# Designing a minibinder against dynein light chain

Dynein light chain is a small hub protein that holds its partners as extended strands along the edge of a β-sheet. The site here comprised that edge strand, the loops near its ends and the adjoining groove, lined with aromatic side chains.

Target sequence: MSDQKPVLKASDISPELRDDVYTMTAAALREFTLEREIAASLKHQLDTKYGNTWHVIVGKNFGSYVTHEKGHFIYFYVGPLAFLVFKTL

Starting binder, 89 residues: SNSDEEKNVLIEFEVKKGGKTIKVIVVVNTDDPKIVKRLAKGLKEVFEEFKKRPDMTPEEMLEKMNKVADEIEKENPGIDINVVIVEVQ

A model of the two together, with the target as the first chain:
Amino acid sequence: MSDQKPVLKASDISPELRDDVYTMTAAALREFTLEREIAASLKHQLDTKYGNTWHVIVGKNFGSYVTHEKGHFIYFYVGPLAFLVFKTL
Amino acid sequence: SNSDEEKNVLIEFEVKKGGKTIKVIVVVNTDDPKIVKRLAKGLKEVFEEFKKRPDMTPEEMLEKMNKVADEIEKENPGIDINVVIVEVQ
């Protein structure tokens, strides 16, 4: 956890927002171990700072089909854990 | 240690269809060339079908790609394959 750097898989995101997502993710991982709690923490942090509406999926094995607002999409791993993070209106 | 889980491979596809850019992002937690090649071949076959058939939806593509992934995961315990389809609003 504390020594795991995010590994980017796909994005449509500014460097500034990406770095914030990474910082917020590290904070969520320090506080929570359950995937649903990590996801909720990251969503709430993003909604608070950047406004509604963010969606966060955290897991090791999933399929997904999502649509995102331009400039507000990032998919990355921290260790074995995938983070799918994006914004809609 | 979390550092021991760095082996994963990214497989990507992208197409414009129906005026939308559709991206497929697949991550598998192994670099075994037999598994990766089999996965890439199966995914590519589904993606090529999607490109050729105007009536095939991203939902149908996801379902077919998940079946490819499920077969590989069934044969190879411990392998996780995440299939993510993304479009921009």

Every structure and every change in binding described here was computed, not measured.

The binder's third strand paired with target F62, S64, V66 and H68 through backbone hydrogen bonds. Its second helix covered target S64 and Y65, and its second strand lay against target K9, A10, F73, Y75 and Y77. Each design added swaps to the best sequence so far, called the working design. Residues belong to the binder unless marked as the target's.

## Along the paired strand

The first design combined L62Q, where a helix leucine rested on target S64, with V88M, where a third-strand valine touched target H68 and K70. Predicted affinity fell sharply. M88 kept the same partners and Q62 hydrogen-bonded to the target S64 backbone, but N82 and V83 lost bonds to target N61 and F62. A polar group may have been a poor substitute for leucine's packing, though either swap could have been responsible.

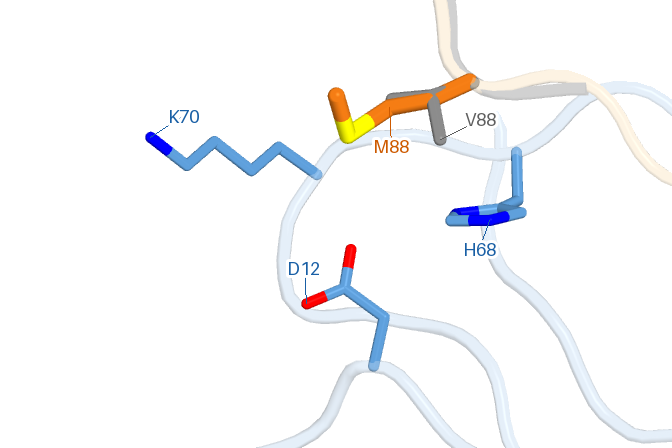
V88M beside target D12, H68 and K70, with the old side chain gray, the new one orange and target residues blue. Here and below, any dashes link polar atoms that lie close in one sampled model; the discussion ignores those that don't recur across predictions.

Next came L10T, D80L, I85V and V86A. First-strand L10 grazed target K9, and loop residue D80 hydrogen-bonded to target N61. On the third strand, I85 leaned on target Y65 and V86 on target H68 and F73. Predicted affinity rose, making this the working design. L80 met target N61 without a hydrogen bond, V85 kept its contacts, and A86 touched only target F73. Some hydrogen bonds near target N61 disappeared, but K23, V27 and L62 reached target S11, Y75 and Y65, respectively. Smaller strand side chains perhaps let the binder settle differently.

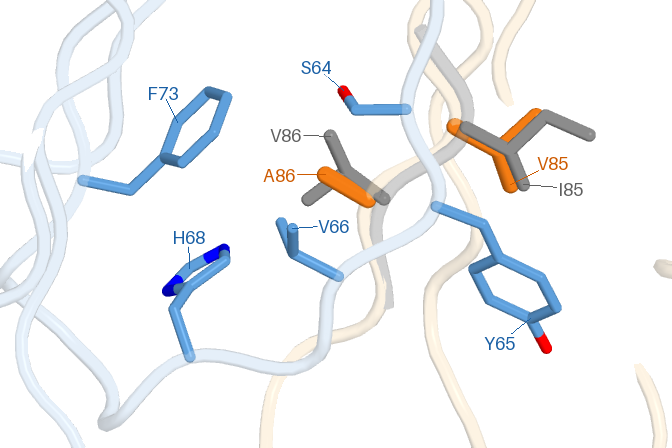
I85V and V86A with target S64, Y65, V66, H68 and F73.

E6R, E73Y and N82R followed. Loop residue E6 lay against target G79 and P80, and helix residue E73 brushed target N61. Third-strand N82 hydrogen-bonded to target Y77 and the backbone of target K60 and F62. The result was a steep fall in predicted affinity. R6 and Y73 made no lasting contact, while R82 kept the tyrosine bond but lost those to the backbone, which probably suited a short amide better.

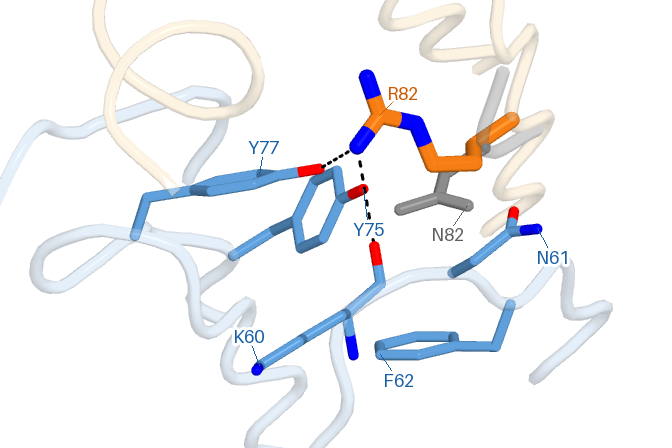
N82R among target K60, N61, F62 and Y77.

Another design carried E6D, K23R, E59R and V85Y. E6 touched target G79 and P80, second-strand K23 bonded to the target S11 backbone, and both helix residue E59 and V85 met target Y65. Predicted affinity fell. R23 and Y85 preserved their contacts, but D6 and R59 disengaged, and E87 stopped packing against target Y65. The added tyrosine may have crowded that surface.

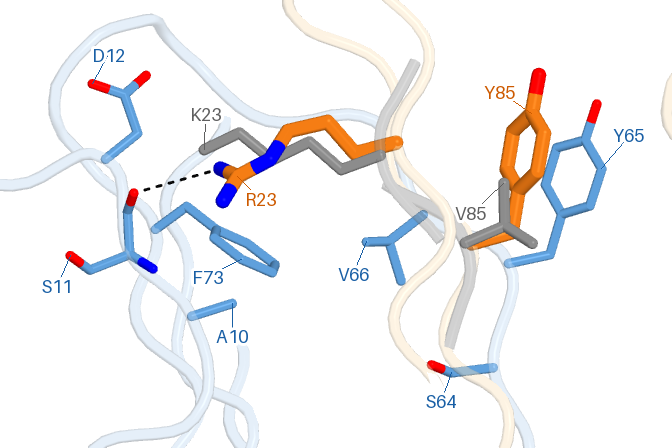
V85Y and K23R with target S11, S64, Y65 and V66.

## Around target S64, Y65 and T67

L62F and V84I enlarged a helix leucine touching target Y65 and a strand valine touching target Y75. Predicted affinity rose, and both swaps entered the working design. Binder F62 covered target S64 and Y65, while I84 reached target F62, G63, S64 and Y75. Together they probably filled spare room on both faces of the paired strands.

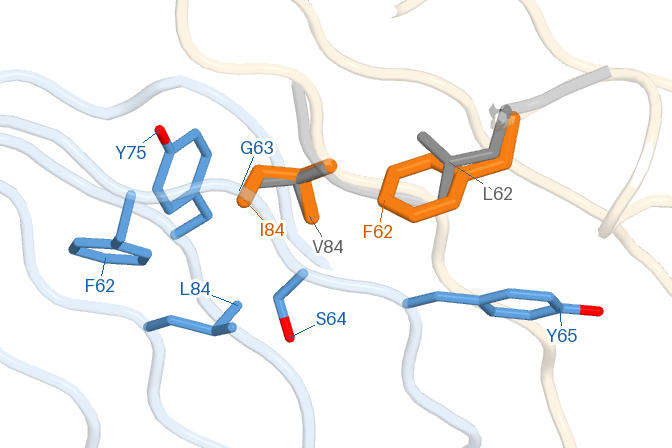
V84I and L62F with target F62, G63, S64, Y65 and Y75.

The next swaps were E6D, E59K and E87V. E6 touched target G79, and E59 target Y65. Third-strand E87 hydrogen-bonded to target Y65 and lay against both it and target T67. This time predicted affinity fell. D6 made only a glancing contact and K59 stayed on target Y65, whereas V87 kept its backbone pairing but lost the tyrosine. Valine's side chain cannot accept a hydrogen bond, a plausible cost.

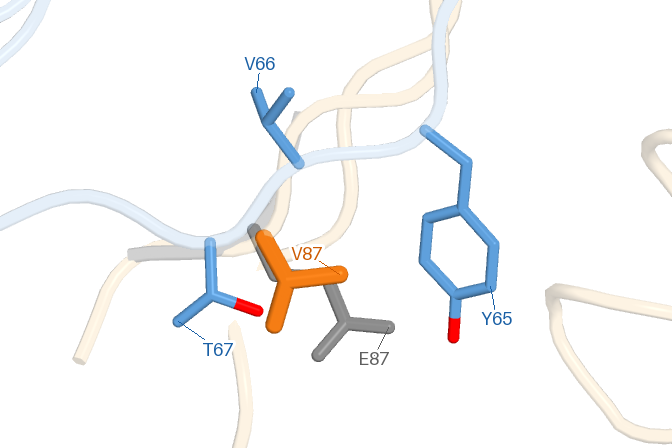
E87V beside target Y65, V66 and T67.

E6M was then paired with Q89M. E6 rested on target G79, while terminal Q89 touched target T67 and paired with the target H68 backbone. Predicted affinity held about level, and neither swap was kept. M6 retained its contact, and M89 kept the pairing while shifting onto target H68, E69 and T88. Exchanging contacts at this edge apparently offered little.

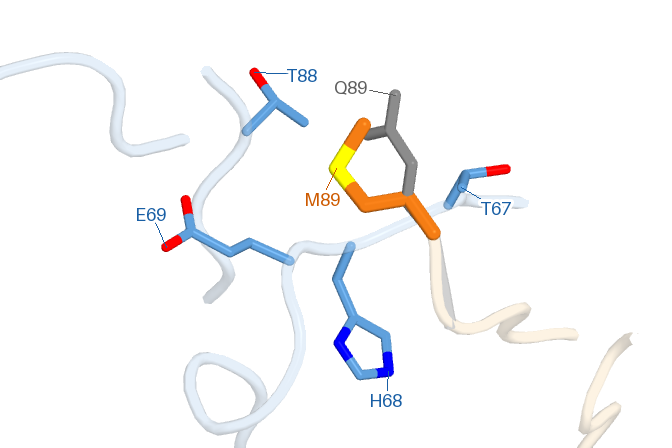
Q89M with target T67, H68, E69 and T88.

## The groove and its flanking strands

On the second strand, I25T and V27I changed an isoleucine touching target A10 and Y75 and a valine touching target K9, Y75 and Y77. Predicted affinity fell. Both replacements kept their partners, but N82 lost its bonds to target K60 and Y77. Altered shapes over the groove may have disturbed that neighboring network.

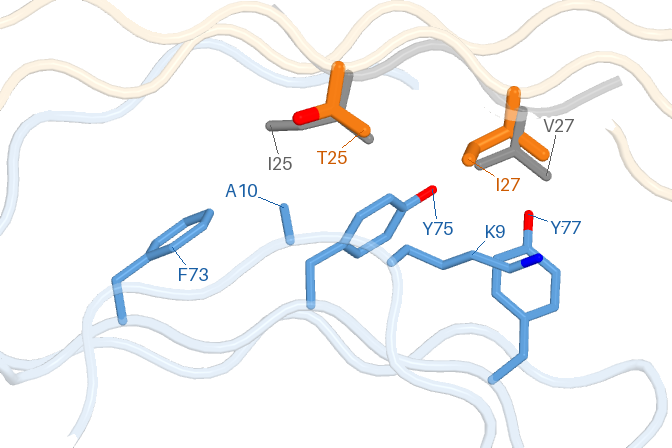
V27I and I25T against target K9, A10, Y75 and Y77.

I79V, at a loop position without lasting target contact, accompanied E87V, at the glutamate bonded to target Y65. A fall in predicted affinity followed. V79 remained off the target, and V87 again lost the tyrosine. With its companion swap outside the interface, this design pointed more directly to the glutamate's value.

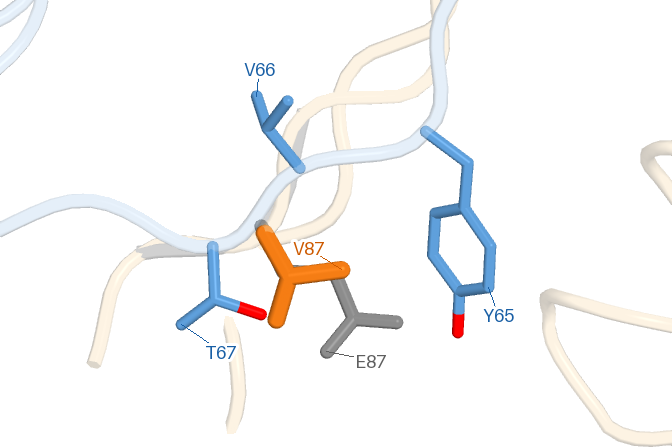
E87V alongside target Y65, V66 and T67.

E12Q, I25L and V83Y altered each binder strand. E12 grazed target K9, I25 touched target A10 and Y75, and V83 paired with the target S64 backbone. Predicted affinity fell a long way. The replacements kept those contacts, but E6, N8 and K23 lost theirs with target G79, K9 and S11, respectively. The binder's sheet may have shifted to accommodate the new shapes.

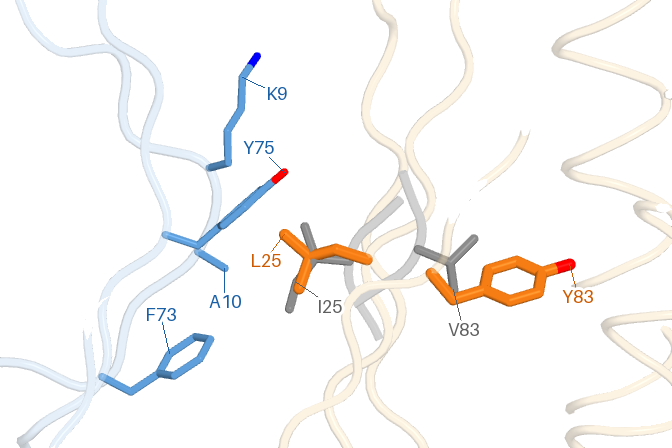
I25L and V83Y with target K9, A10, F73 and Y75.

E6D, I84V and E87V came together next. E6 met target G79, I84 spanned target F62 through S64 and Y75, and E87 bonded to target Y65. Here predicted affinity fell. D6 only skimmed the surface, V84 touched just target Y75, and V87 lost target Y65. Both a less filled groove and the missing hydrogen bond could have contributed.

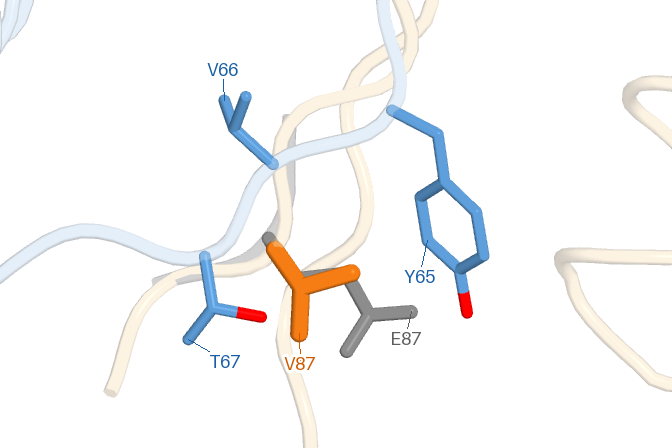
E87V near target Y65, V66 and T67.

## The ends of the paired strand and the covering helix

One design joined T10K, K23H, N82L and Q89T. T10 brushed target K9, K23 bonded to target S11, N82 bonded to target K60, F62 and Y77, and Q89 met target T67 and H68. Predicted affinity fell steeply. The binder could not be placed reliably, leaving its new contacts unknown. Leucine's inability to reproduce asparagine's side-chain hydrogen bonds was one possible cause.

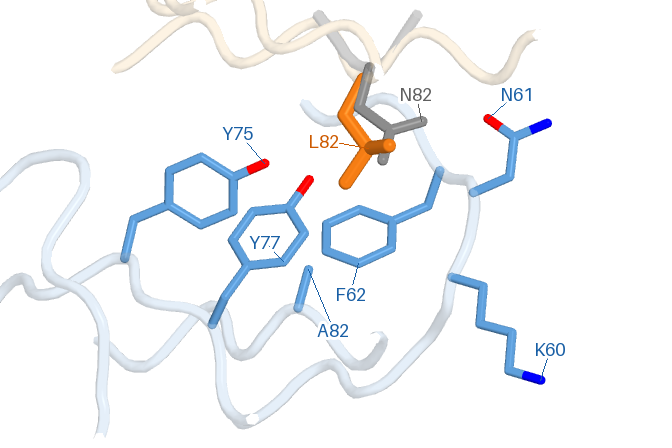
N82L with target K60, N61, F62 and Y77.

E12K, E59K and V88T changed residues that, respectively, grazed target K9, rested on target Y65, and touched target H68 and K70. Predicted affinity rose, and this became the working design. K12 hydrogen-bonded to the target K9 backbone, K59 stayed on target Y65, and T88 retained target H68. E87 gained a bond to target T67, while K23 lost its bond to target S11. The new polar contacts may have outweighed the losses, though no single swap was isolated.

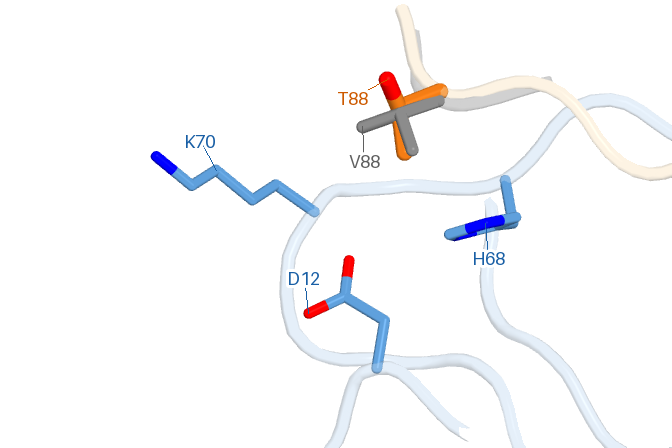
V88T beside target D12, H68 and K70.

L80G and Q89E flanked the third strand, where L80 touched target N61 and Q89 met target T67 and H68. Predicted affinity fell with this pair. E89 added packing against target H68 and E69, but G80 lost contact and V27 left target K9. Glycine probably sacrificed packing and loosened the loop.

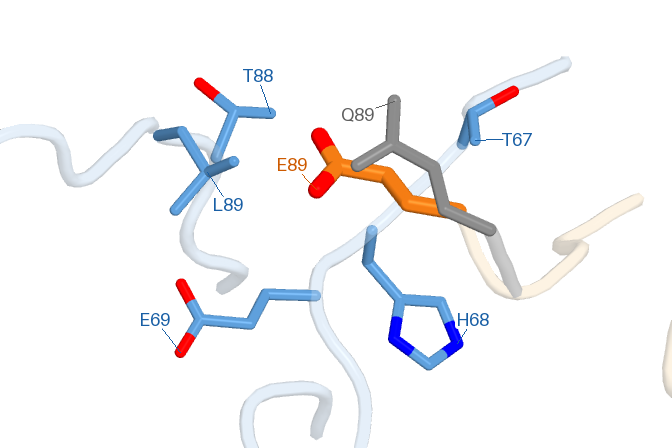
Q89E with target T67, H68 and E69.

E6M, F62N, E87K and Q89N were also combined. E6 touched target G79 and P80, binder F62 covered target S64 and Y65, E87 bonded to target Y65 and T67, and Q89 met target T67 and H68. Predicted affinity fell. M6 retained target P80 and N89 kept its contacts, but N62 scarcely reached its partners and K87 lost both side-chain hydrogen bonds. Uncovering target Y65 was a likely cost.

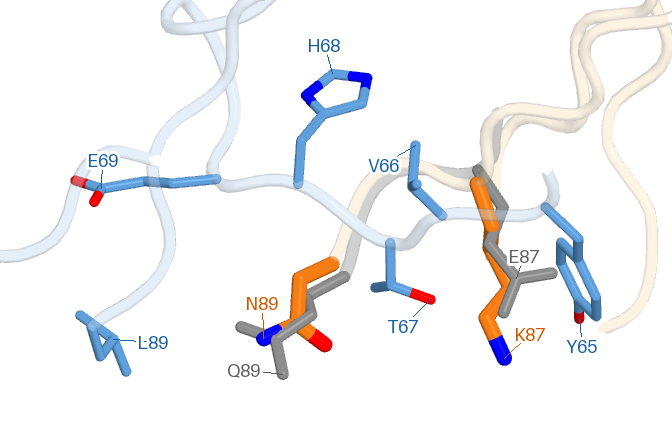
E87K and Q89N along target Y65, V66, T67 and H68.

I25L, F62W and N82G replaced the isoleucine on target A10 and Y75, the phenylalanine on target S64 and Y65, and the asparagine bonded to target K60, F62 and Y77. There was a large fall in predicted affinity. L25 and W62 kept their partners, and W62 added a bond to the target S64 backbone. G82 lost the asparagine's hydrogen bonds, however, and N8 and V27 left target K9. Removing the amide was the likeliest explanation, consistent with the other replacements there.

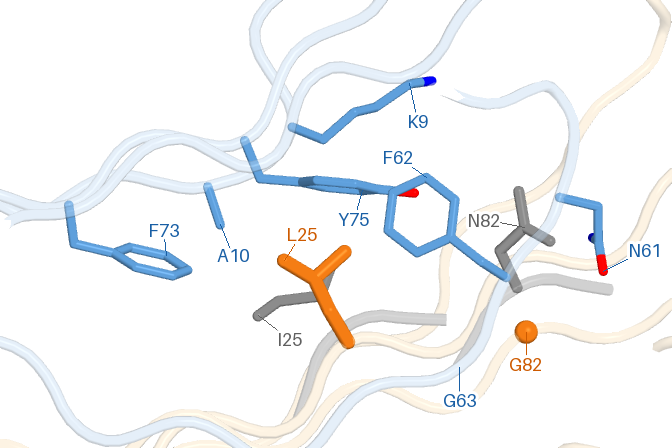
N82G and I25L with target A10, N61, F62, G63 and Y75.

## What the target wants from a binder

The best design carried L10T, E12K, E59K, L62F, D80L, V84I, I85V, V86A and V88T. Its predicted affinity was far above the starting binder's, and its interface was modelled with confidence.

Final sequence: SNSDEEKNVTIKFEVKKGGKTIKVIVVVNTDDPKIVKRLAKGLKEVFEEFKKRPDMTPKEMFEKMNKVADEIEKENPGILINVIVAETQ

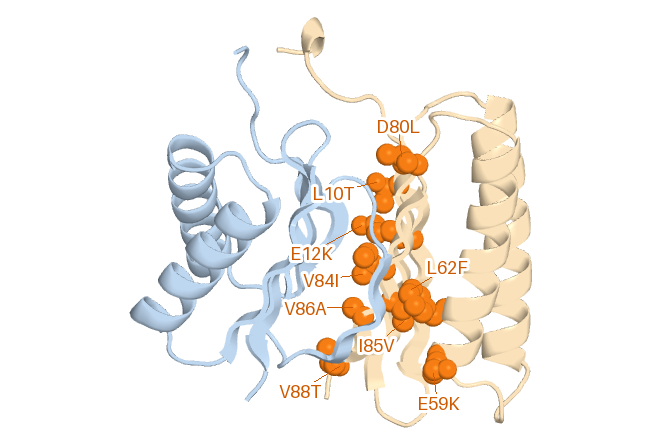
The final complex, with the target pale blue, the binder pale orange and side chains that differ from the start as orange spheres.

The predictions favored a binder strand paired with target S64, V66 and H68 and secured by two polar side chains. One was the short amide of N82, bonding to target K60, F62 and Y77. The other was the carboxylate of E87, bonding to target Y65 and T67. Between them, the preferred combination placed isoleucine at 84 in the groove, small side chains at 85 and 86, and phenylalanine at helix position 62 over target S64 and Y65. Nonpolar I25, V27 and L80 supplied the surrounding packing, and K12 reached the target K9 backbone.

Because swaps came in groups, individual preferences remained inferences. The predictions argued most consistently against replacing N82 or E87. They also disfavored designs with a polar amide at 62, tyrosine at 83 or 85, glycine at 80, or a substitute for I25. Extra contacts at terminal position 89 brought no predicted gain in affinity.